Mutations in a minibinder against a Bacteroidales UPF0102 protein

The starting design is a helical minibinder of 86 residues, set against the UPF0102 protein SAMN06298214_1914 from Bacteroidales. Every structure and outcome here comes from computation, with no laboratory measurement behind it.

Target sequence: MRTDRATVGRKGEEEASSYLARLGHRILARNWRNGHLELDIITLLGNELHIVEVKSRVAPVMAEPEQNVRRDKQRRMVAAANAFLRSADRKGLPADLEIIFDVMSVVFFGTGADFEIEYYPNAFIPLYA

Starting binder sequence: MEEVVRELERALLRIAEDPTAEDFSEVGRILRERGFSPMHIAIAFKLAIAIRKARNAGDEKEINRFKRQLRRQLESVLEQIARRRQ

Predicted starting complex, target first:
């Protein structure tokens, strides 16, 4: 498969969103921005607000992609999640939200029609990390 | 599925309650036998450790929150494993 990184990233987020929707998540936002703060996918599942980082790659992958989120990125994701909760998009959501930070790995094969998803809910826990 | 989740949850709660090195080894083995990847095992252990820290702090609300997250984590991973074997 010969595609640029922006195309792979966009397709990965599309597949990740579809996967989460099939699991019962309500997709609240994709590519949410507030200034320089960015979040890939934001979902609601019951009273859980999931902040999902999507990592997209094209096979072959010689080693398993790093699924850990670096601490500086963790801090930016927490800041972005707080900005979301202070925004108008918070309206109508449950009052007692639990904020969950997830990672989703999407690997495309061949022509890109085939892919593999690995979902890592709770990839980091900021209060106890 | 419910029975397996309870079994795995019980095993992981050993990590939340004064674990030995053998507890980590044995629970890791149990999870691996169920098809958990190393990353999913690491996350499950982090949740169990978070429960332990919440217990040590006497924070009942956080204990219950992390127990719910652990159960949902186990359900999610087992569903992913089941889909791959189809």
């Amino acid at each position: 498969m010969r595609t640029d990184r922006a195309t792979v990233g966009r397709k990965g987020e599309e597949e990740a969103s579809s996967y989460l929707a099939r699991l019962g998540h309500r997709i609240l936002a994709r590519n949410w921005r507030n200034g320089h703060l960015e979040l890939d996918i934001i979902t609601l599942l019951g009273n859980e607000l999931h902040i999902v980082e999507v990592k997209s790659r094209v096979a072959p992958v010689m080693a398993e992609p790093e699924q850990n989120v670096r601490r500086d990125k963790q801090r930016r994701m927490v800041a972005a999640a707080n900005a979301f909760l202070r925004s108008a998009d918070r309206k109508g959501l449950p009052a007692d939200l639990e904020i969950i930070f997830d990672v989703m790995s999407v690997v495309f094969f061949g022509t890109g029609a085939d892919f593999e998803i690995e979902y890592y809910p709770n990839a980091f826990i900021p209060l106890y990390a | 599925m419910e029975e397996v989740v309870r079994e795995l949850e019980r095993a992981l709660l050993r990590i939340a309650e004064d674990p030995t090195a053998e507890d980590f080894s044995e629970v890791g083995r149990i999870l691996r036998e169920r098809g958990f990847s190393p990353m999913h095992i690491a996350i499950a252990f982090k949740l169990a450790i978070a429960i332990r820290k919440a217990r040590n702090a006497g924070d009942e609300k956080e204990i219950n929150r992390f127990k719910r997250q652990l159960r949902r984590q186990l359900e999610s991973v087992l569903e992913q494993i089941a889909r791959r074997r189809q």

The binder meets the target with helices 3 and 4. Target residues are labelled as such throughout, and all others belong to the binder. On helix 3, Met39, Ile43 and Leu47 lie along target Tyr120, Asn122, Ala123 and Ile125, where a strand runs into a loop, and His40 hydrogen bonds to target Glu118. On helix 4, Phe66, Gln69 and Gln73 rest against target Ile125, Ile100 and Pro121, respectively. Arg65 lies against target Glu98, while Arg68, Arg72 and Arg84 form salt bridges with target Glu98, Glu48 and Glu118, in that order. Gln80 hydrogen bonds to the backbone of target Tyr119.

1. The complex bearing Lys53Glu and Ser76Leu is predicted to be about as tight as the starting one. Ser76 only grazes target Tyr119 and Pro121, whereas leucine sits against target Leu23 and Pro121. Position 53 goes from no stable contact to brushing target Tyr128. The added contacts bring no net benefit, and the starting design remains the incumbent, the best design so far.

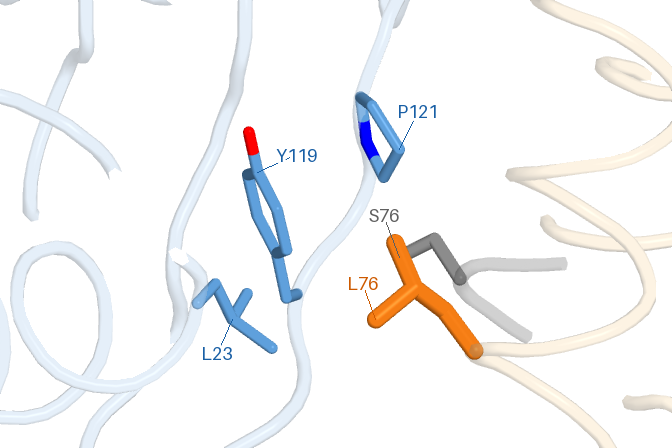
Ser76Leu, with the old side chain in gray, the new one in orange, and target Leu23, Tyr119 and Pro121 in blue. Dashes in these pictures mark polar contacts in a single prediction; the text follows the consensus of the predictions, so the two can differ.

2. After Arg34Glu and Ser76Ile, the predicted affinity for the target is higher. Isoleucine settles against target Tyr119 and Pro121, two rings that suit a hydrocarbon side chain and that serine scarcely reaches. Position 34 has no lasting target contact in either form, so Ile76 is the likelier contributor, though it is not tested alone. Both mutations are carried forward.

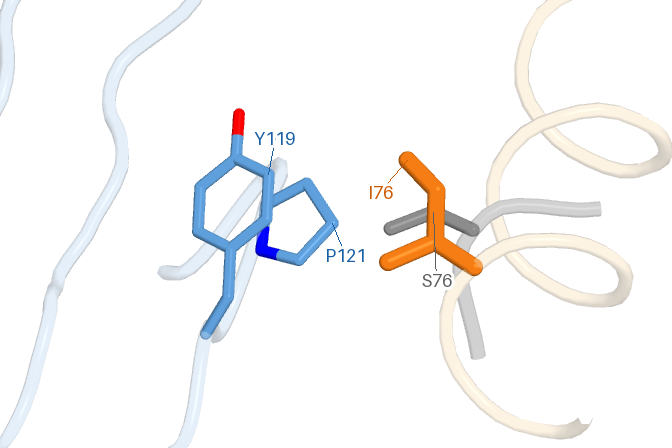
Ser76Ile beside target Tyr119 and Pro121.

3. Relative to the incumbent, Arg72Tyr and Gln80Glu greatly weaken the modelled association. In the incumbent, Arg72 only skims target Leu45 and Glu48, while Gln80 lies against target Tyr119 and hydrogen bonds to its backbone. The variant has no reliable pose, so its contacts are unknown. Glutamate lacks the amide's hydrogen bond donor and may be repelled by target Glu118. The incumbent stays.

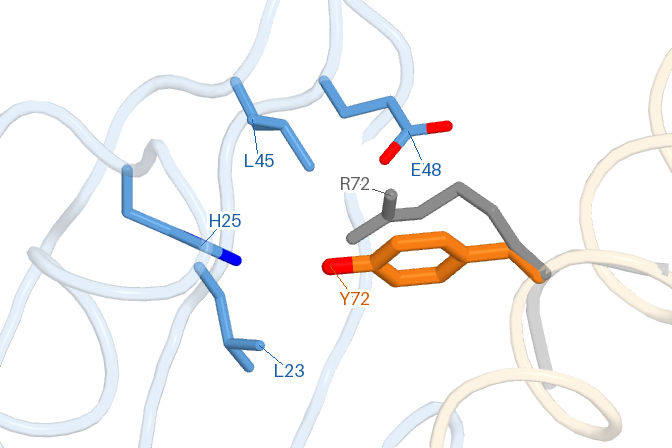
Arg72Tyr, laid onto the earlier design's pose, near target Leu45 and Glu48.

4. In brief, the prediction for Ile43Thr with Gln80Glu is much worse. The variant cannot be placed with confidence and is dropped. Threonine offers less nonpolar surface where Ile43 covers target Tyr120, Asn122 and Ala123. Gln80Glu again removes the amide that meets the backbone of target Tyr119, and either loss could be responsible.

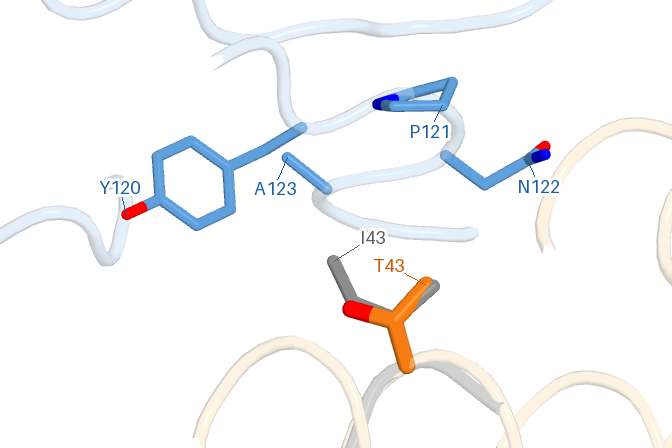
Ile43Thr, laid onto the earlier design's pose, near target Tyr120, Asn122 and Ala123.

5. For Arg68Glu with Gln80Arg, predicted binding is far lower. Again there is no trustworthy pose. Reversing the charge at position 68 would turn the salt bridge with target Glu98 into a repulsion, and arginine may be too long to reproduce the bond from Gln80 to target Tyr119. Neither mutation is kept.

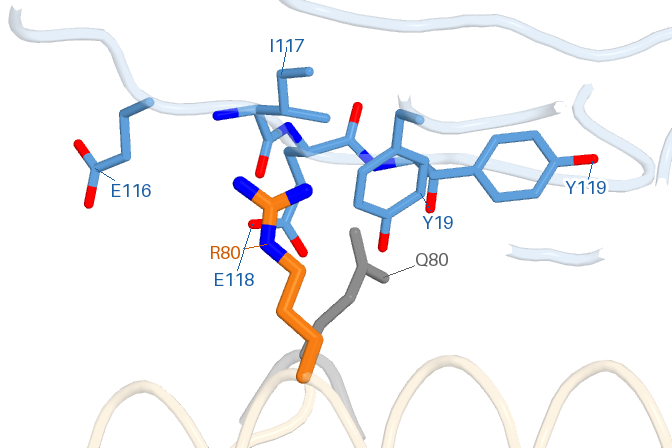
Gln80Arg, laid onto the earlier design's pose, near target Glu118 and Tyr119.

6. Introducing Lys53Val and Arg72Met decreases the predicted affinity. Position 53 has no steady partner before or after. Met72 rests on target His50 but offers no charge to nearby target Glu48, and Gln73 loses its hydrogen bonds to target Asn122 and the backbone of target Pro121. These polar losses may outweigh the new packing. The incumbent stands.

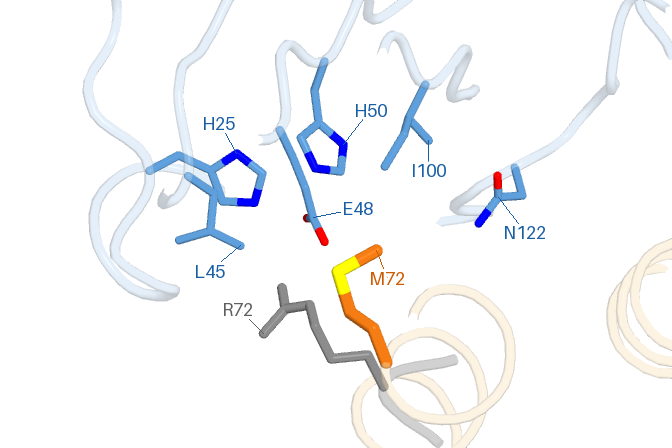
Arg72Met among target Leu45, Glu48, His50 and Asn122.

7. The complex bearing Ile43Met and Arg65Glu is expected to be much looser than the incumbent's. Met43 keeps contact with target Tyr120 and Ala123 but not target Asn122. Glu65 still lies against target Glu98, bringing like charges together, a plausible penalty. The hydrogen bond to target Asn122 also passes from Gln73 to Gln69. The variant is set aside.

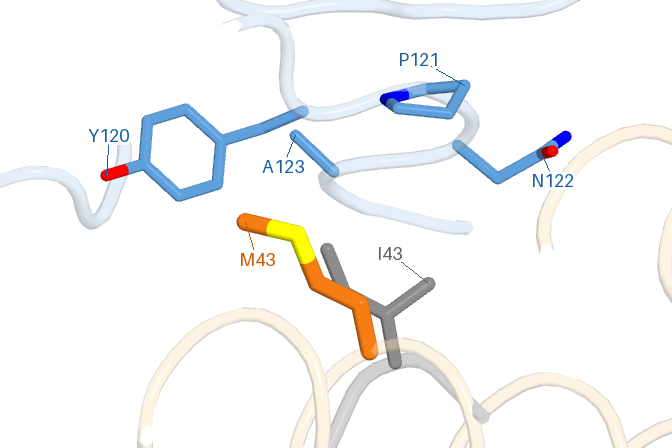
Ile43Met against target Tyr120, Pro121, Asn122 and Ala123.

8. After Glu62Ala and Arg72Lys, the computed affinity is much higher. Lys72 makes a salt bridge with target Glu48, which the incumbent's arginine only skims. Ala62 nestles against target Tyr128, where glutamate makes no stable contact. Lys53 now also meets that tyrosine and bonds to its backbone, and Lys46 reaches target Ala129. The small, uncharged alanine may let this end of the target draw closer, but its share cannot be separated from that of Lys72. Both mutations join the incumbent.

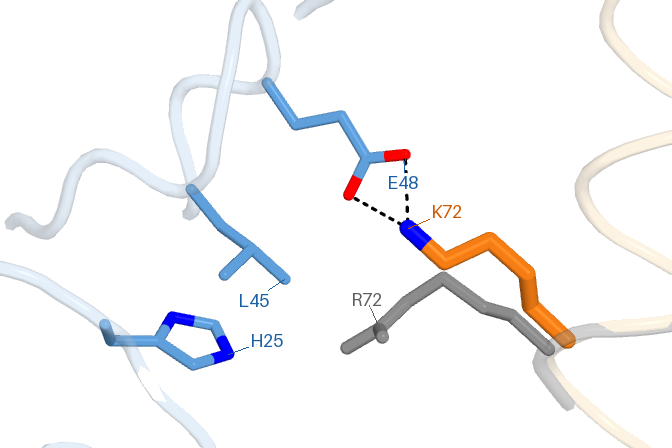
Arg72Lys with target His25, Leu45 and Glu48.

9. Compared with the incumbent, His40Asn and Phe66Leu sharply weaken the predicted association. Asn40 retains the hydrogen bond to target Glu118 and the contact with target Tyr120, but loses histidine's packing against the glutamate. Leu66 hardly reaches target Ile125 and Tyr128, both of which phenylalanine covers. Lys53 loses its bond to target Tyr128, and Arg84 a salt bridge with target Glu116. The two binder rings probably supply useful surface, and both are retained.

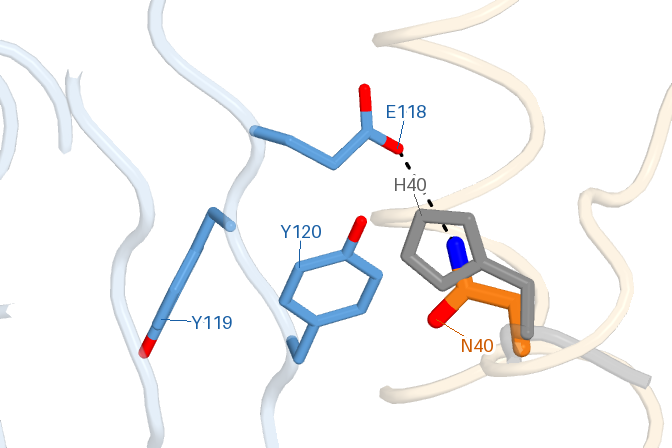
His40Asn next to target Glu118, Tyr119 and Tyr120.

10. The computed verdict on Ile43Leu with Leu47Ile is far worse. Leu43 gives up target Asn122, and Ile47 gives up target Ile125. His40 trades its hydrogen bond to target Glu118 for one to the backbone of target Tyr119, and Gln73 loses its bond to target Asn122. Because these side chains are isomers, the result suggests that branching matters at one or both sites. The incumbent is unchanged.

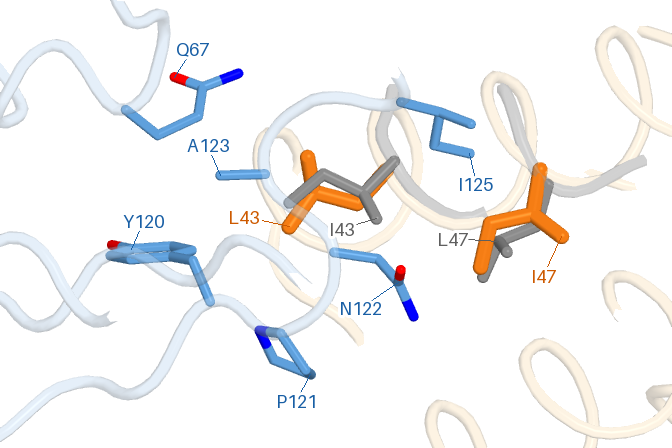
Ile43Leu and Leu47Ile along target Tyr120, Asn122, Ala123 and Ile125.

11. For Leu47Trp with Arg65Asn, modelled binding is much lower. Tryptophan preserves the contacts with target Asn122 and Ile125 and adds a hydrogen bond to the former's backbone, while the shorter Asn65 nearly loses target Glu98. Ile43 parts from target Asn122, and His40 no longer bonds to target Glu118. The bulky indole may shift helix 3 at a cost that its new bond cannot repay. The variant is dropped.

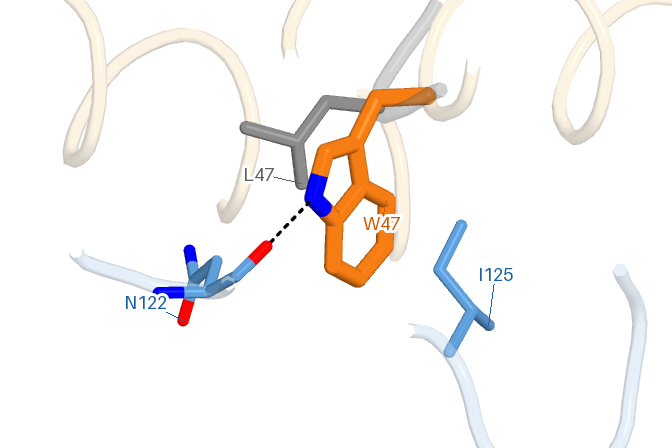
Leu47Trp beside target Asn122 and Ile125.

12. Introducing Leu47Pro and Lys53Ala greatly decreases the expected affinity. Pro47 touches target Ile125 but no longer target Asn122, and, lacking a backbone NH, it may distort helix 3. Ala53 supplies neither the packing nor the backbone hydrogen bond that lysine gives target Tyr128, and Ala54 loses that tyrosine too. Neither mutation is carried forward.

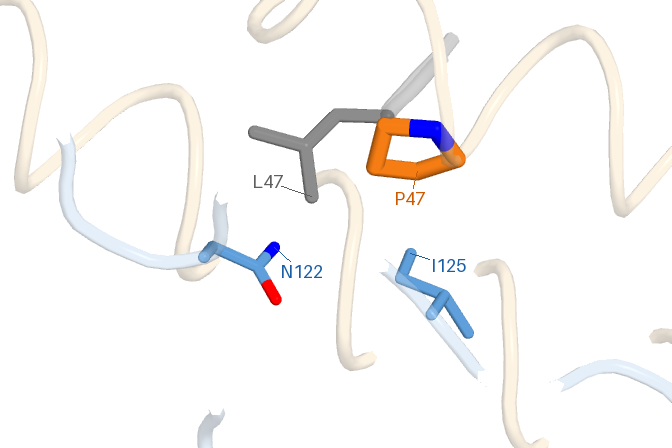
Leu47Pro beside target Asn122 and Ile125.

13. The complex bearing Gln69Met and Arg84Tyr is predicted to be far looser than the incumbent's. Gln69 hydrogen bonds to target Glu48 and Glu98, whereas methionine simply leans on target Ile100. Arg84 pairs with target Glu116 and Glu118 and bonds to the backbone of target Ile117, whereas tyrosine finds no steady partner. Removing polar partners from both acidic patches probably explains the loss. The incumbent holds.

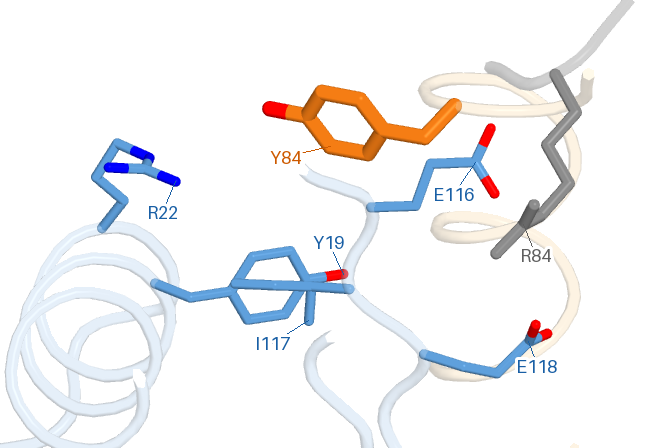
Arg84Tyr near target Glu116, Ile117 and Glu118.

14. After Phe66Tyr and Glu75Pro, the predicted affinity is higher. Tyr66 keeps an aromatic ring against target Ile125 and Tyr128, and position 75 has no stable target contact either way. Ala50 gains contact with target Tyr128, while His40 loses its packing against target Glu118. These small shifts do not clearly explain the gain, especially as proline usually strains a helix. Both mutations enter the incumbent.

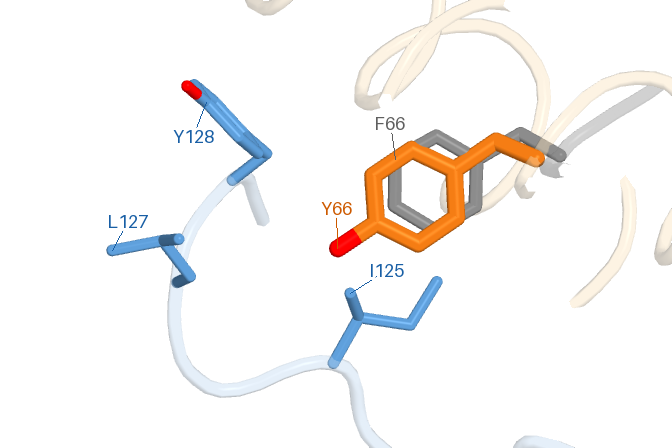
Phe66Tyr with target Ile125, Leu127 and Tyr128.

15. Relative to the incumbent, Ile43Arg and Leu47Val greatly weaken the computed association. The binder adopts a different pose. Position 43 leaves target Tyr120, Asn122 and Ala123 for target Leu127 and Ala129, bonding to the latter's backbone. Val47 keeps target Ile125 but loses target Asn122. A long, charged side chain probably cannot occupy the isoleucine's site. The variant is discarded.

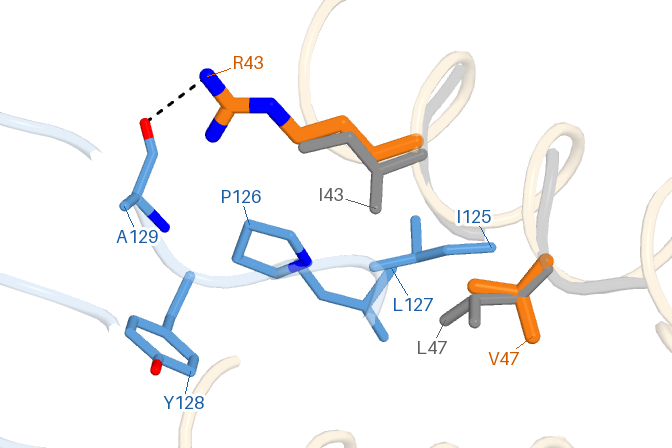
Ile43Arg and Leu47Val, with the old binder laid onto the new pose, near target Ile125, Leu127 and Ala129.

16. Summed up, Gln69Leu with Gln73Gly is predicted to be much worse. Leu69 contacts target Ile100 and Asn122 but cannot make glutamine's hydrogen bond to target Glu48. Gly73 forfeits the packing on target Pro121 and the bonds to its backbone and to target Asn122, and may also loosen the helix. Ala50, Lys53 and Ala54 no longer press against target Tyr128, suggesting a wider disturbance. The incumbent remains.

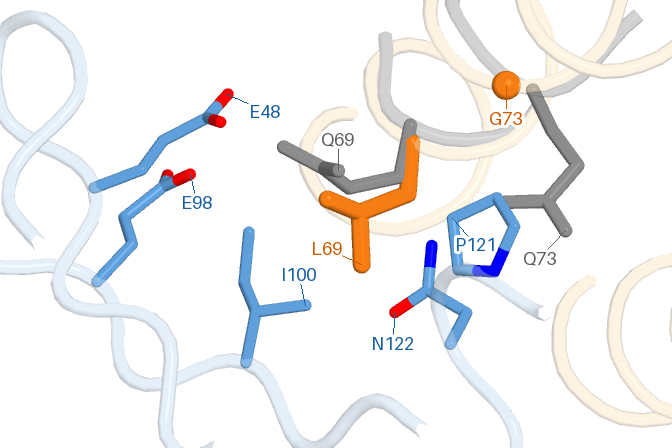
Gln69Leu and Gln73Gly facing target Glu48, Ile100, Pro121 and Asn122.

17. For Ala50Pro with Arg65Gln, expected binding is far lower. In the incumbent, Ala50 touches target Tyr128 and Arg65 lies along target Glu98. With no dependable pose for the variant, any explanation is tentative: proline may bend helix 3 on its binding face, and glutamine removes a positive charge beside an acid. Neither mutation is kept.

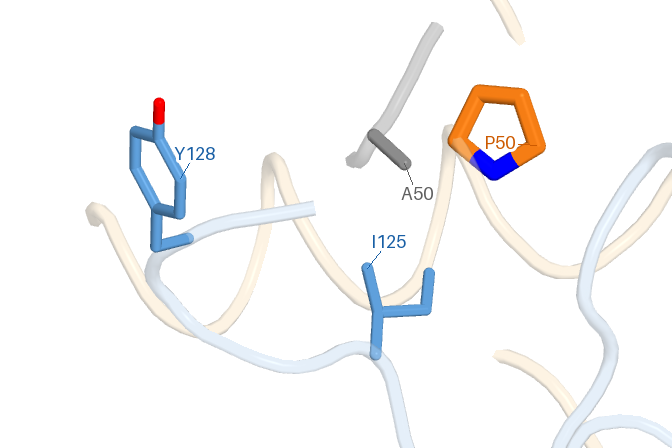
Ala50Pro near target Ile125 and Tyr128.

The best design overall is variant 14, which carries Arg34Glu, Glu62Ala, Phe66Tyr, Arg72Lys, Glu75Pro and Ser76Ile. It is predicted to bind far better than the starting design, and its interface is modelled with confidence.

Final binder sequence: MEEVVRELERALLRIAEDPTAEDFSEVGRILREEGFSPMHIAIAFKLAIAIRKARNAGDEKAINRYKRQLRKQLPIVLEQIARRRQ

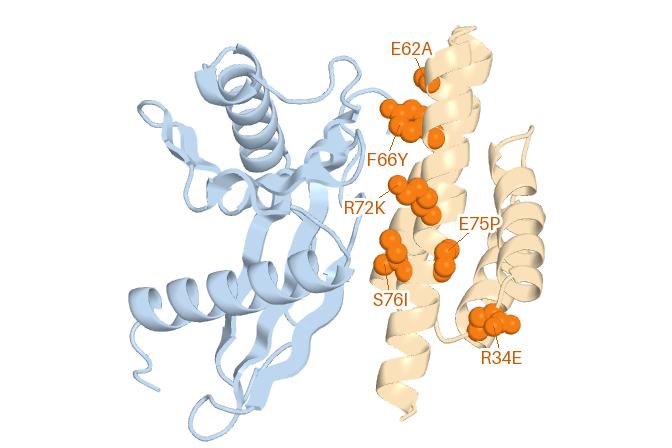
The whole final complex, with the target in pale blue, the binder in pale orange and the side chains that differ from the start as orange spheres.

Since mutations come in pairs, the preference at any one position is an inference. The predictions favor a closely fitted nonpolar center along target Tyr119 to Ile125, with isoleucine at binder positions 43 and 76 and leucine at 47, beside the unvaried Met39. Around target Tyr128, they favor an aromatic ring at 66, small side chains at 50, 54 and 62, and lysine at 53, with Asp59 adding a hydrogen bond.

Around that center, the predictions favor positive charges facing the target's acids: Lys72 for target Glu48, Arg65 and Arg68 for target Glu98, and Arg84 for target Glu118. They also favor hydrogen bonding side chains, namely histidine at 40 and glutamine at 69, 73 and 80. They disfavor glutamate at 65, 68 or 80, replacing these polar contacts with nonpolar ones, changing the size or branching of 43 and 47, and placing proline on the binding face of helix 3.